# A minibinder against chorismate mutase

An arginine stands at one side of this site on chorismate mutase from Lapidilactobacillus, presenting a positive charge where a loop gives way to a helix. Across from it runs a helical surface that mixes nonpolar and charged side chains.

Target sequence: MLEQERAEIDQIDQQLMPLLAQRLQVGQRIAAVKHQHQLPLVDRRREAQVYEQIGQRVPAEQAEYVRTLYADILLVSKQYQARLIKAWQDEADGQSAPDADQSKLK

Starting binder, 81 residues: SEEVRRLIERLLQTPEAQEILRRLDAEDAASLLFMLSVELSVRVKQGQAVSAEEILEIFEDHAEEILAQARRRSGARLASQ

Predicted complex (target, then binder):
Amino acid sequence: MLEQERAEIDQIDQQLMPLLAQRLQVGQRIAAVKHQHQLPLVDRRREAQVYEQIGQRVPAEQAEYVRTLYADILLVSKQYQARLIKAWQDEADGQSAPDADQSKLK
Amino acid sequence: SEEVRRLIERLLQTPEAQEILRRLDAEDAASLLFMLSVELSVRVKQGQAVSAEEILEIFEDHAEEILAQARRRSGARLASQ
């Protein structure tokens, strides 16, 4: 009954899932900058700009739903960034190189 | 850091923080406190004075976001009524 519609969703998801992962990879680079320059984890001014862009890029009837999705995207991204920053802070407290934490086998 | 830990311990003694934490499950409460610790560490390392009121404001701002996410999860469950 819904096989064609589900196939179309699968095609969309095949593009969407890697883009979400790519967005997290950029988040990792952002986290590195925040750590190196001691910038705040949360930037509500920037987040407001992202929500404004949704209203400009998405049909009006879907905009509220897309903003709801982005609330989770932004929160998960910040949680990911916080974990990275904490790991790098722990390495700095041990006086190791700033970005070597993943080598815990020493 | 020890300074961040002391700030969080002081926050946790406030009735405002205790009330918020009672409304969160354990995983969300842990996430909230973890994000707060990272935020405070930046301010402490910069030598910023961080008042008890400012810490509570930061905590409440993060909590609002996590509580909103929790409500969205409950909204998905409402579709199963």

That arginine is target R44, and the loop spans Q38 to V42. The binder meets the site with helices 3 and 4. Each round tests a mutation on the reference, the best design so far. All structures and binding outcomes here come from computation, and none has been measured.

## In and around the target loop

Round 1 makes E39Q in binder helix 3, which is predicted to be harmless. The glutamate hydrogen-bonds to the backbone of target L41, whereas glutamine only grazes target V42. Binder R72 also loses its contact with target T68. Neither interaction seems essential, and the starting design remains the reference.

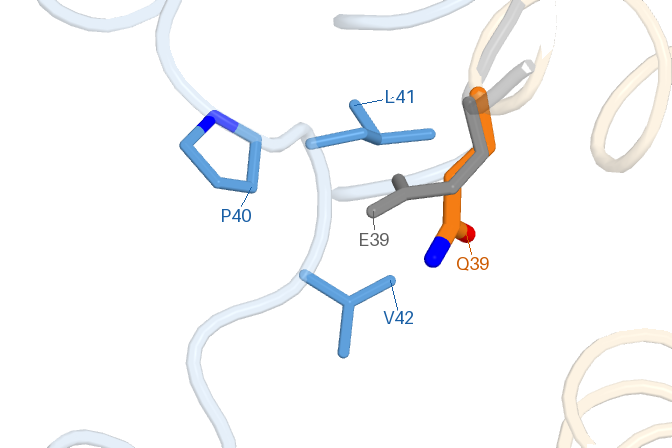
Binder E39Q beside target P40, L41 and V42, with the old side chain gray, the new one orange and target residues blue. Throughout, dashed lines are the polar contacts of just the one model drawn; the text goes by what most predictions agree on, which may be fewer bonds.

In round 2, E2A in binder helix 1 is predicted to make no real difference. Neither side chain touches the target steadily. The distant contact between binder R72 and target T68 disappears again, and the reference stays.

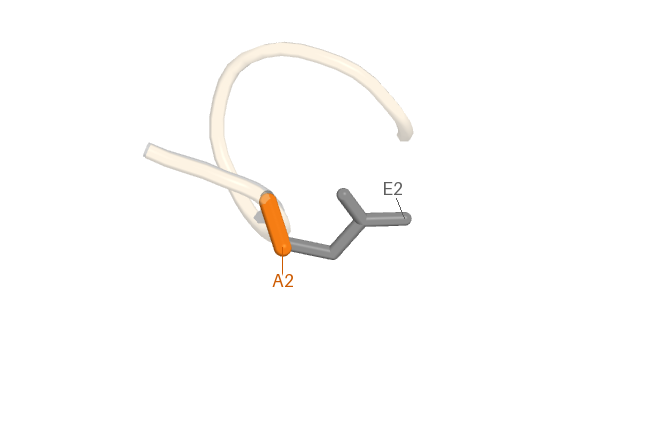
Binder E2A, with no target residue close enough to draw.

V42A, in binder helix 3, comes out of round 3 as harmless in the prediction. Valine rests against target Q38 and L39, which the shorter alanine scarcely reaches. Binder S41 loses its hydrogen bond to target Q89, while binder M35 and E39 gain contacts with target L41 and P40, respectively. These shifts may offset each other, and the mutation is not kept.

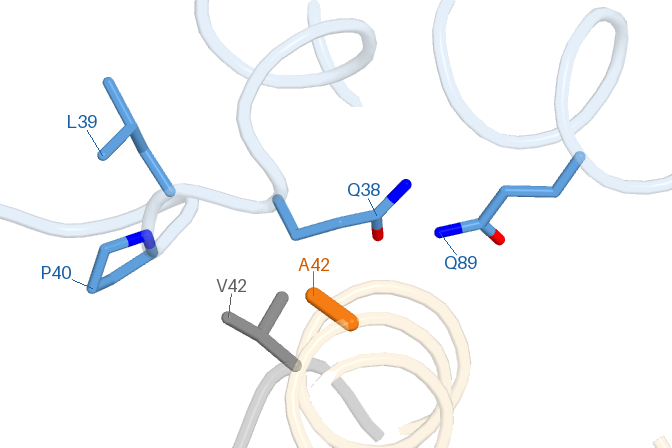
Binder V42A with target Q38, L39, P40 and Q89.

Round 4 brings H62L to binder helix 4, and it is predicted to be helpful. Histidine lies against target V42, while leucine only brushes V42 and R44, so direct contact does not explain the gain. Elsewhere, binder M35 picks up target L41 and binder R72 leaves target T68. Leucine may suit the mostly nonpolar surroundings or stabilize its own helix. The H62L design becomes the reference.

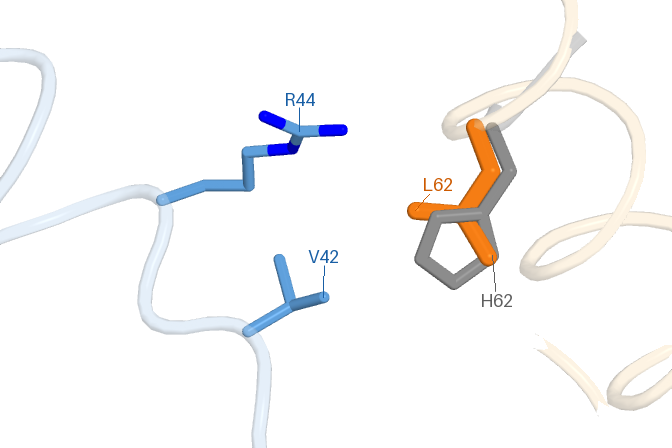
Binder H62L with target V42 and R44.

For round 5, M35H in binder helix 3 is predicted to be very harmful. Methionine reaches from target L41 in the loop to L75, K78 and Q79 on the helix. Histidine retains only L41 and K78. A rigid, polar ring probably cannot follow this surface as a flexible, nonpolar chain does, and M35 stays.

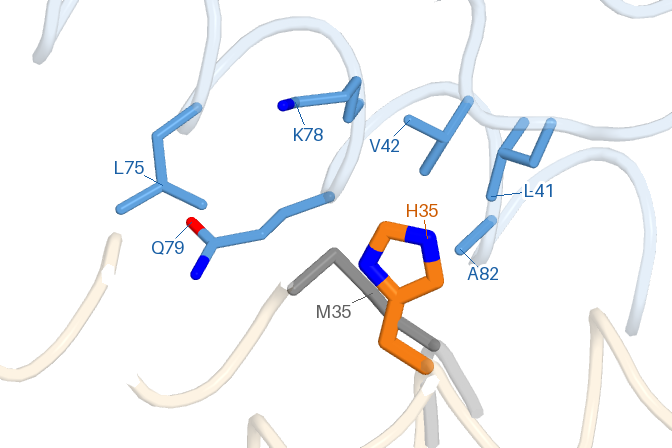
Binder M35H among target L41, V42, L75, K78, Q79 and A82.

The prediction for L62K in binder helix 4, round 6, is also severely harmful. Leucine sits lightly against target V42 and R44, but with lysine the complex cannot be placed reliably, so there are no new contacts to interpret. Repulsion from R44 is a plausible cause, since leucine and the usually uncharged histidine both fare better. L62 is retained.

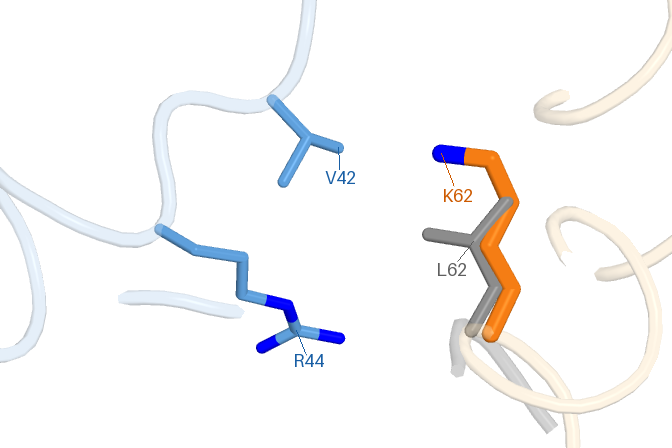
Binder L62K with target V42 and R44.

Round 7 tries V42S in binder helix 3, with a neutral predicted effect. Serine keeps valine's contact with target Q38 but gives up L39. Together with the alanine result, this suggests that the position needs little nonpolar bulk. The reference keeps valine.

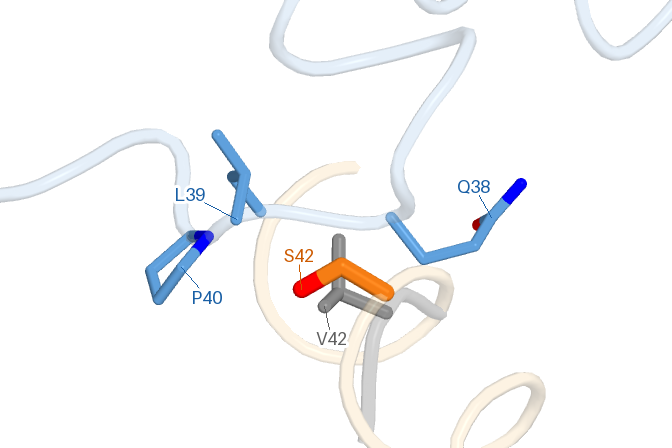
Binder V42S with target Q38, L39 and P40.

## Facing the target's helices

E65R, the round 8 mutation in binder helix 4, is predicted to be strongly harmful. Glutamate forms salt bridges with target R44 and K78 and leans on L75, although it also lies near the negative E47. Arginine pairs with E47, but loses those bridges and the L75 contact and puts a positive charge beside R44. Binder R72 regains target T68. The inference is that satisfying R44 and K78 matters more than satisfying E47, and E65 stays.

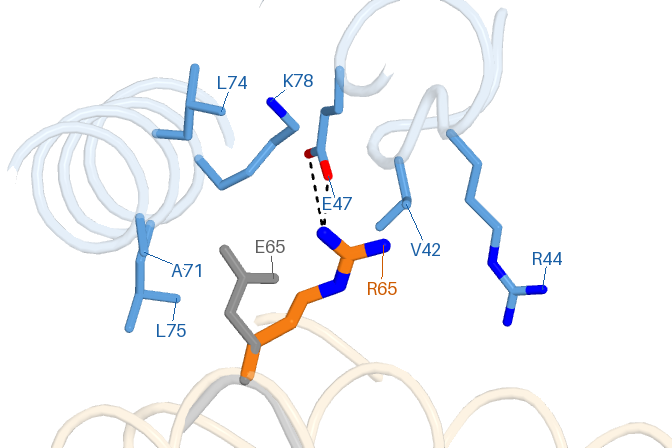
Binder E65R with target R44, E47, L75 and K78 among the surrounding residues.

Round 9 tests the neighboring I66L, which is predicted to be harmless. Both isomers lie against target L75, so the branching of the side chain seems unimportant here. Binder M35 slips off L75 without an evident cost. The reference is unchanged.

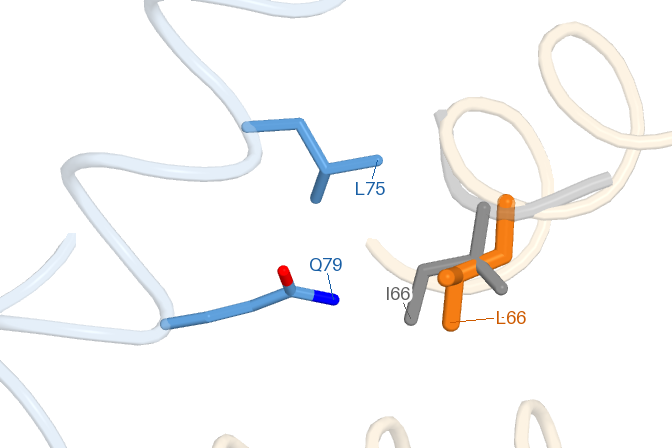
Binder I66L with target L75 and Q79.

In round 10, F34I in binder helix 3 is predicted to be very helpful. Isoleucine touches the same target residues as phenylalanine: A82, R83 and K86. The added contact is a helical turn away, where binder V38 now meets target K86. Arginine and lysine have nonpolar stems, and a compact aliphatic side chain may nestle against them better than a ring, although the contacts alone hardly account for so large a gain. The reference now carries H62L+F34I.

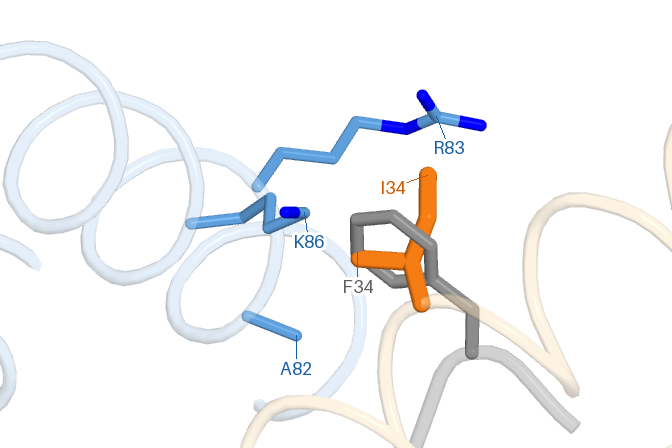
Binder F34I with target A82, R83 and K86.

Round 11 returns to binder helix 4 with E65I, a markedly harmful change in the prediction. Isoleucine preserves the contact with target L75 and removes the like charge near E47, but it cannot form salt bridges with R44 or K78. Binder M35 also loses L75. Both replacements for E65 give up those bridges, which points to the negative charge as its main contribution. Glutamate is kept.

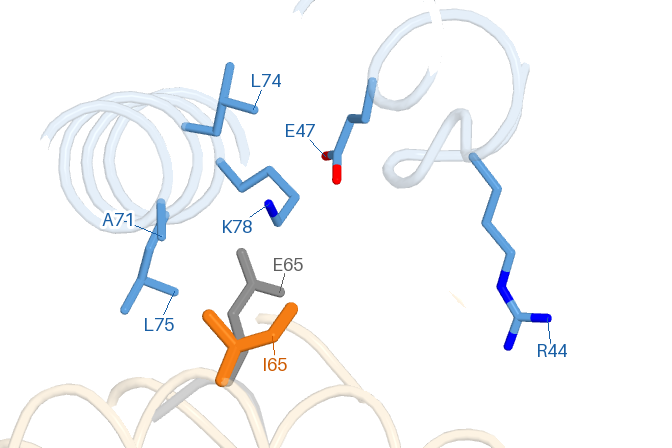
Binder E65I with target R44, E47, A71, L74, L75 and K78.

## Binder helix 1 and the far end of helix 4

A76E, in binder helix 4, is predicted to be neutral in round 12. Neither alanine nor glutamate makes a lasting contact with the target, so the added charge has no evident partner there. It is not carried forward.

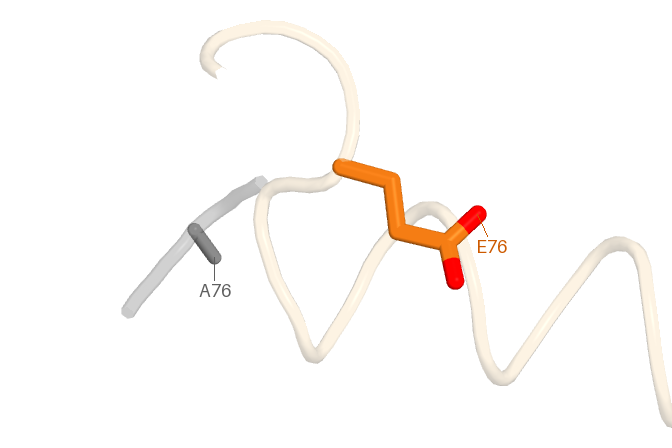
Binder A76E, with the old binder overlaid on the new pose and no target residue near enough to draw.

Round 13 repeats E2A on the current reference, and again it is predicted to be harmless. This helix 1 position has no stable target contact before or after, and the reference keeps its glutamate.

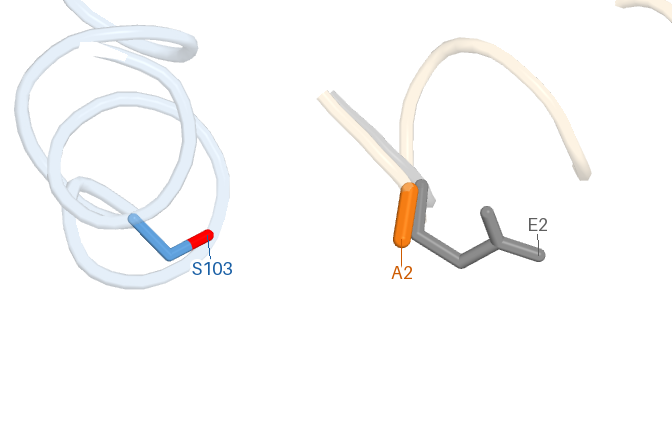
Binder E2A with target S103.

With R6Y in round 14, also in binder helix 1, predicted binding is essentially unchanged. Trading a positive charge for an aromatic ring is a substantial chemical change, but neither residue engages the target consistently. R6 stays.

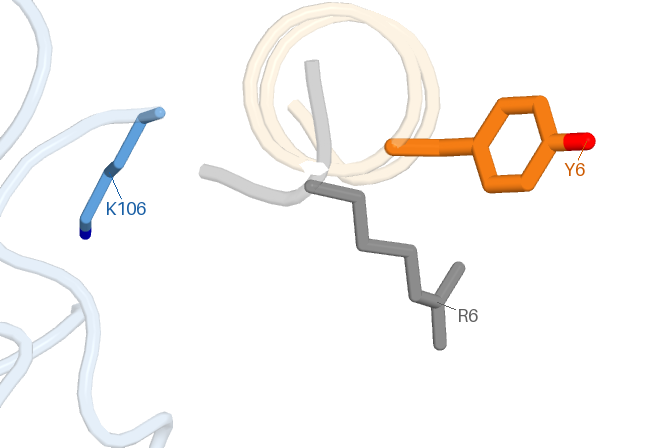
Binder R6Y with target K106.

## Along binder helix 3

Round 15 introduces S31D, which is predicted to be harmless. Serine hydrogen-bonds to target Q79, while aspartate rests against Q79 and forms a salt bridge with R83. One polar interaction replaces another, and the new bridge may only repay the cost of drawing charged groups out of water. The reference retains serine.

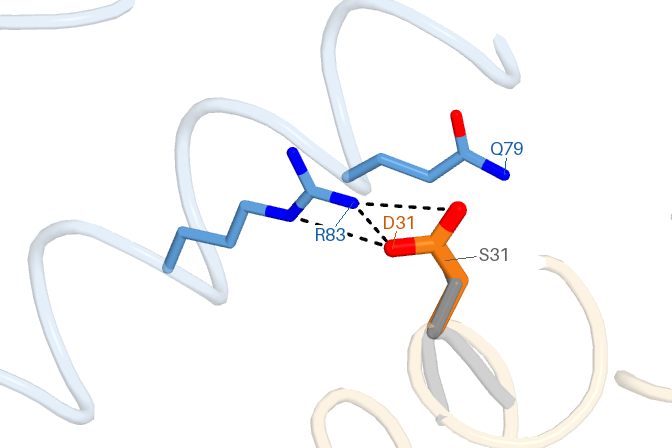
Binder S31D with target Q79 and R83.

V38D in round 16 is predicted to do serious harm. Valine fits against target A82, I85 and K86. Aspartate still meets A82 and I85 but loses K86, despite their opposite charges, and binder S41 loses its hydrogen bond to target Q89. That bond is dispensable in round 3, so the likelier cause is a charge pressed against a nonpolar patch. V38 is kept.

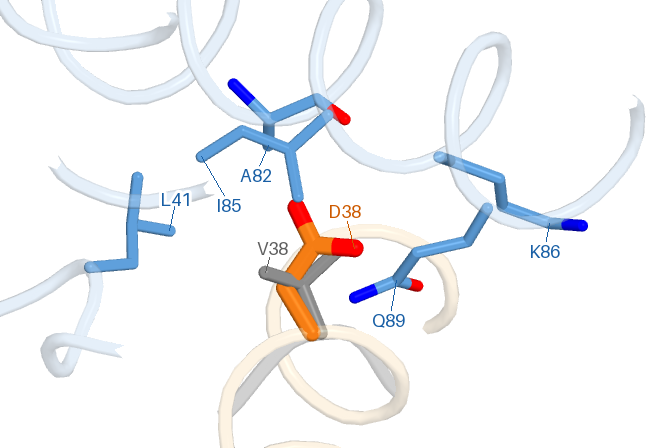
Binder V38D with target L41, A82, I85, K86 and Q89.

In round 17, the prediction marks M35F as very harmful. In this reference, methionine spans target L41, L75, K78, Q79 and A82. Phenylalanine adds target V42 but lets go of L75 and Q79. Binder V38 and R72 gain target L41 and T68, respectively, while binder E39 and K45 lose their packing against target V42 and Q38. Being nonpolar is apparently not enough, and the ring may disturb the fit along the loop. The reference stands.

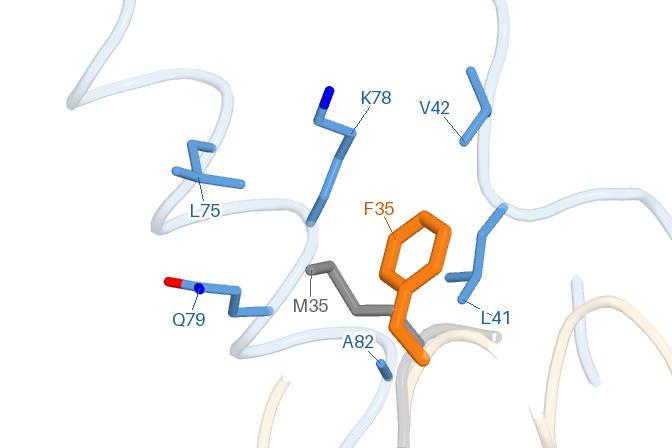
Binder M35F with target L41, V42, L75, K78, Q79 and A82.

Round 18 tests M35N, likewise predicted to be highly harmful. The short, polar asparagine holds on to target L41 alone, abandoning the target helix. All three replacements lose L75 and Q79, yet round 9 shows that losing L75 alone can be tolerated. Methionine's overall reach and flexibility therefore seem to be what counts, and it stays.

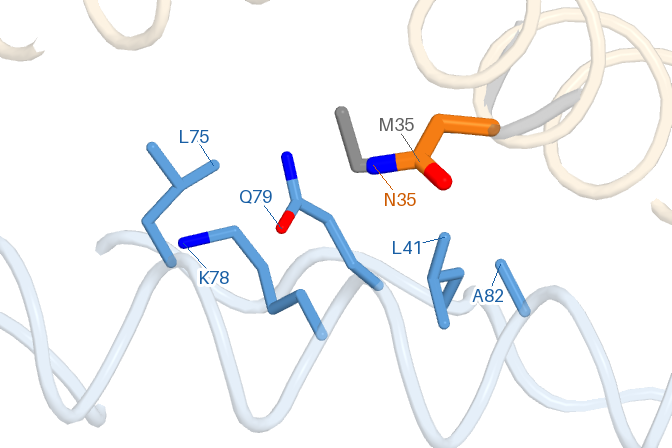
Binder M35N with target L41, L75, K78, Q79 and A82.

S41K, in round 19, has no appreciable predicted effect. Serine's hydrogen bond to target Q89 gives way to a lysine that lies along Q89 and forms a salt bridge with D93, while binder M35 loses target L75. As at binder position 31, a new charge pair brings no clear benefit, and the mutation is not adopted.

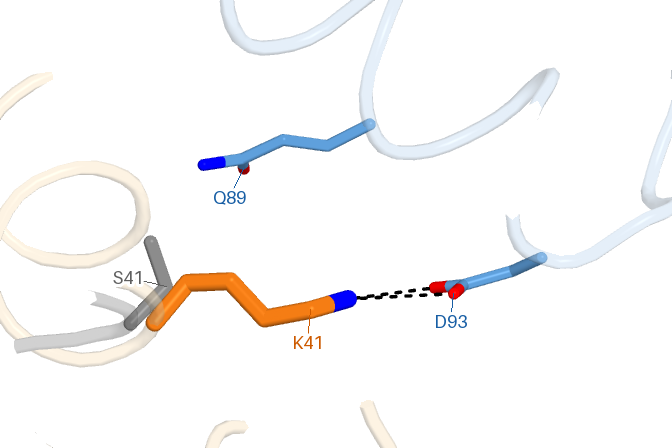
Binder S41K with target Q89 and D93.

## What the target wants from a binder

The best design overall carries H62L+F34I. It is predicted to bind far better than the starting design, with a confidently modelled interface.

Final binder: SEEVRRLIERLLQTPEAQEILRRLDAEDAASLLIMLSVELSVRVKQGQAVSAEEILEIFEDLAEEILAQARRRSGARLASQ

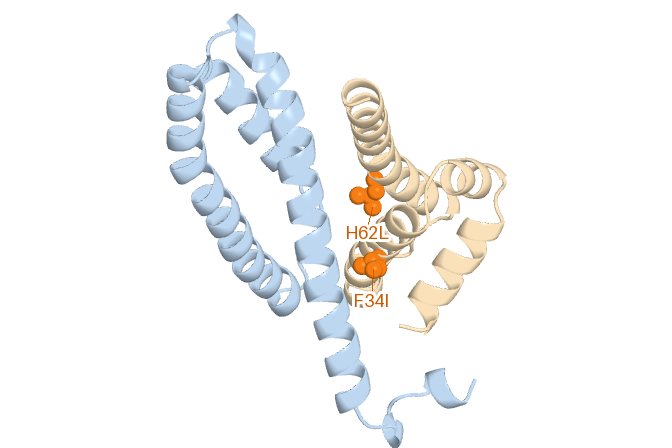
The final complex, with the target pale blue, the binder pale orange and the side chains that differ from the start as orange spheres.

The predictions favor a well-fitted nonpolar core on binder helix 3. Position 34 prefers isoleucine to phenylalanine against target A82, R83 and K86. Position 35 wants the long, flexible methionine, linking target L41 to the helical surface from L75 to A82. Position 38 suits a small nonpolar residue such as valine against target A82 and I85.

On binder helix 4, the predictions favor glutamate at position 65, between target R44 and K78, and leucine at position 62. Either isoleucine or leucine serves at position 66, against target L75. Binder positions 31, 39, 41 and 42 accept the alternatives tried without gaining from them, as do 2, 6 and 76, which make no steady target contact.

The changes to avoid, by these predictions, are a ring or a short polar side chain at binder position 35, a negative charge at 38, a positive charge near target R44 at 62 or 65, and loss of the acid at 65.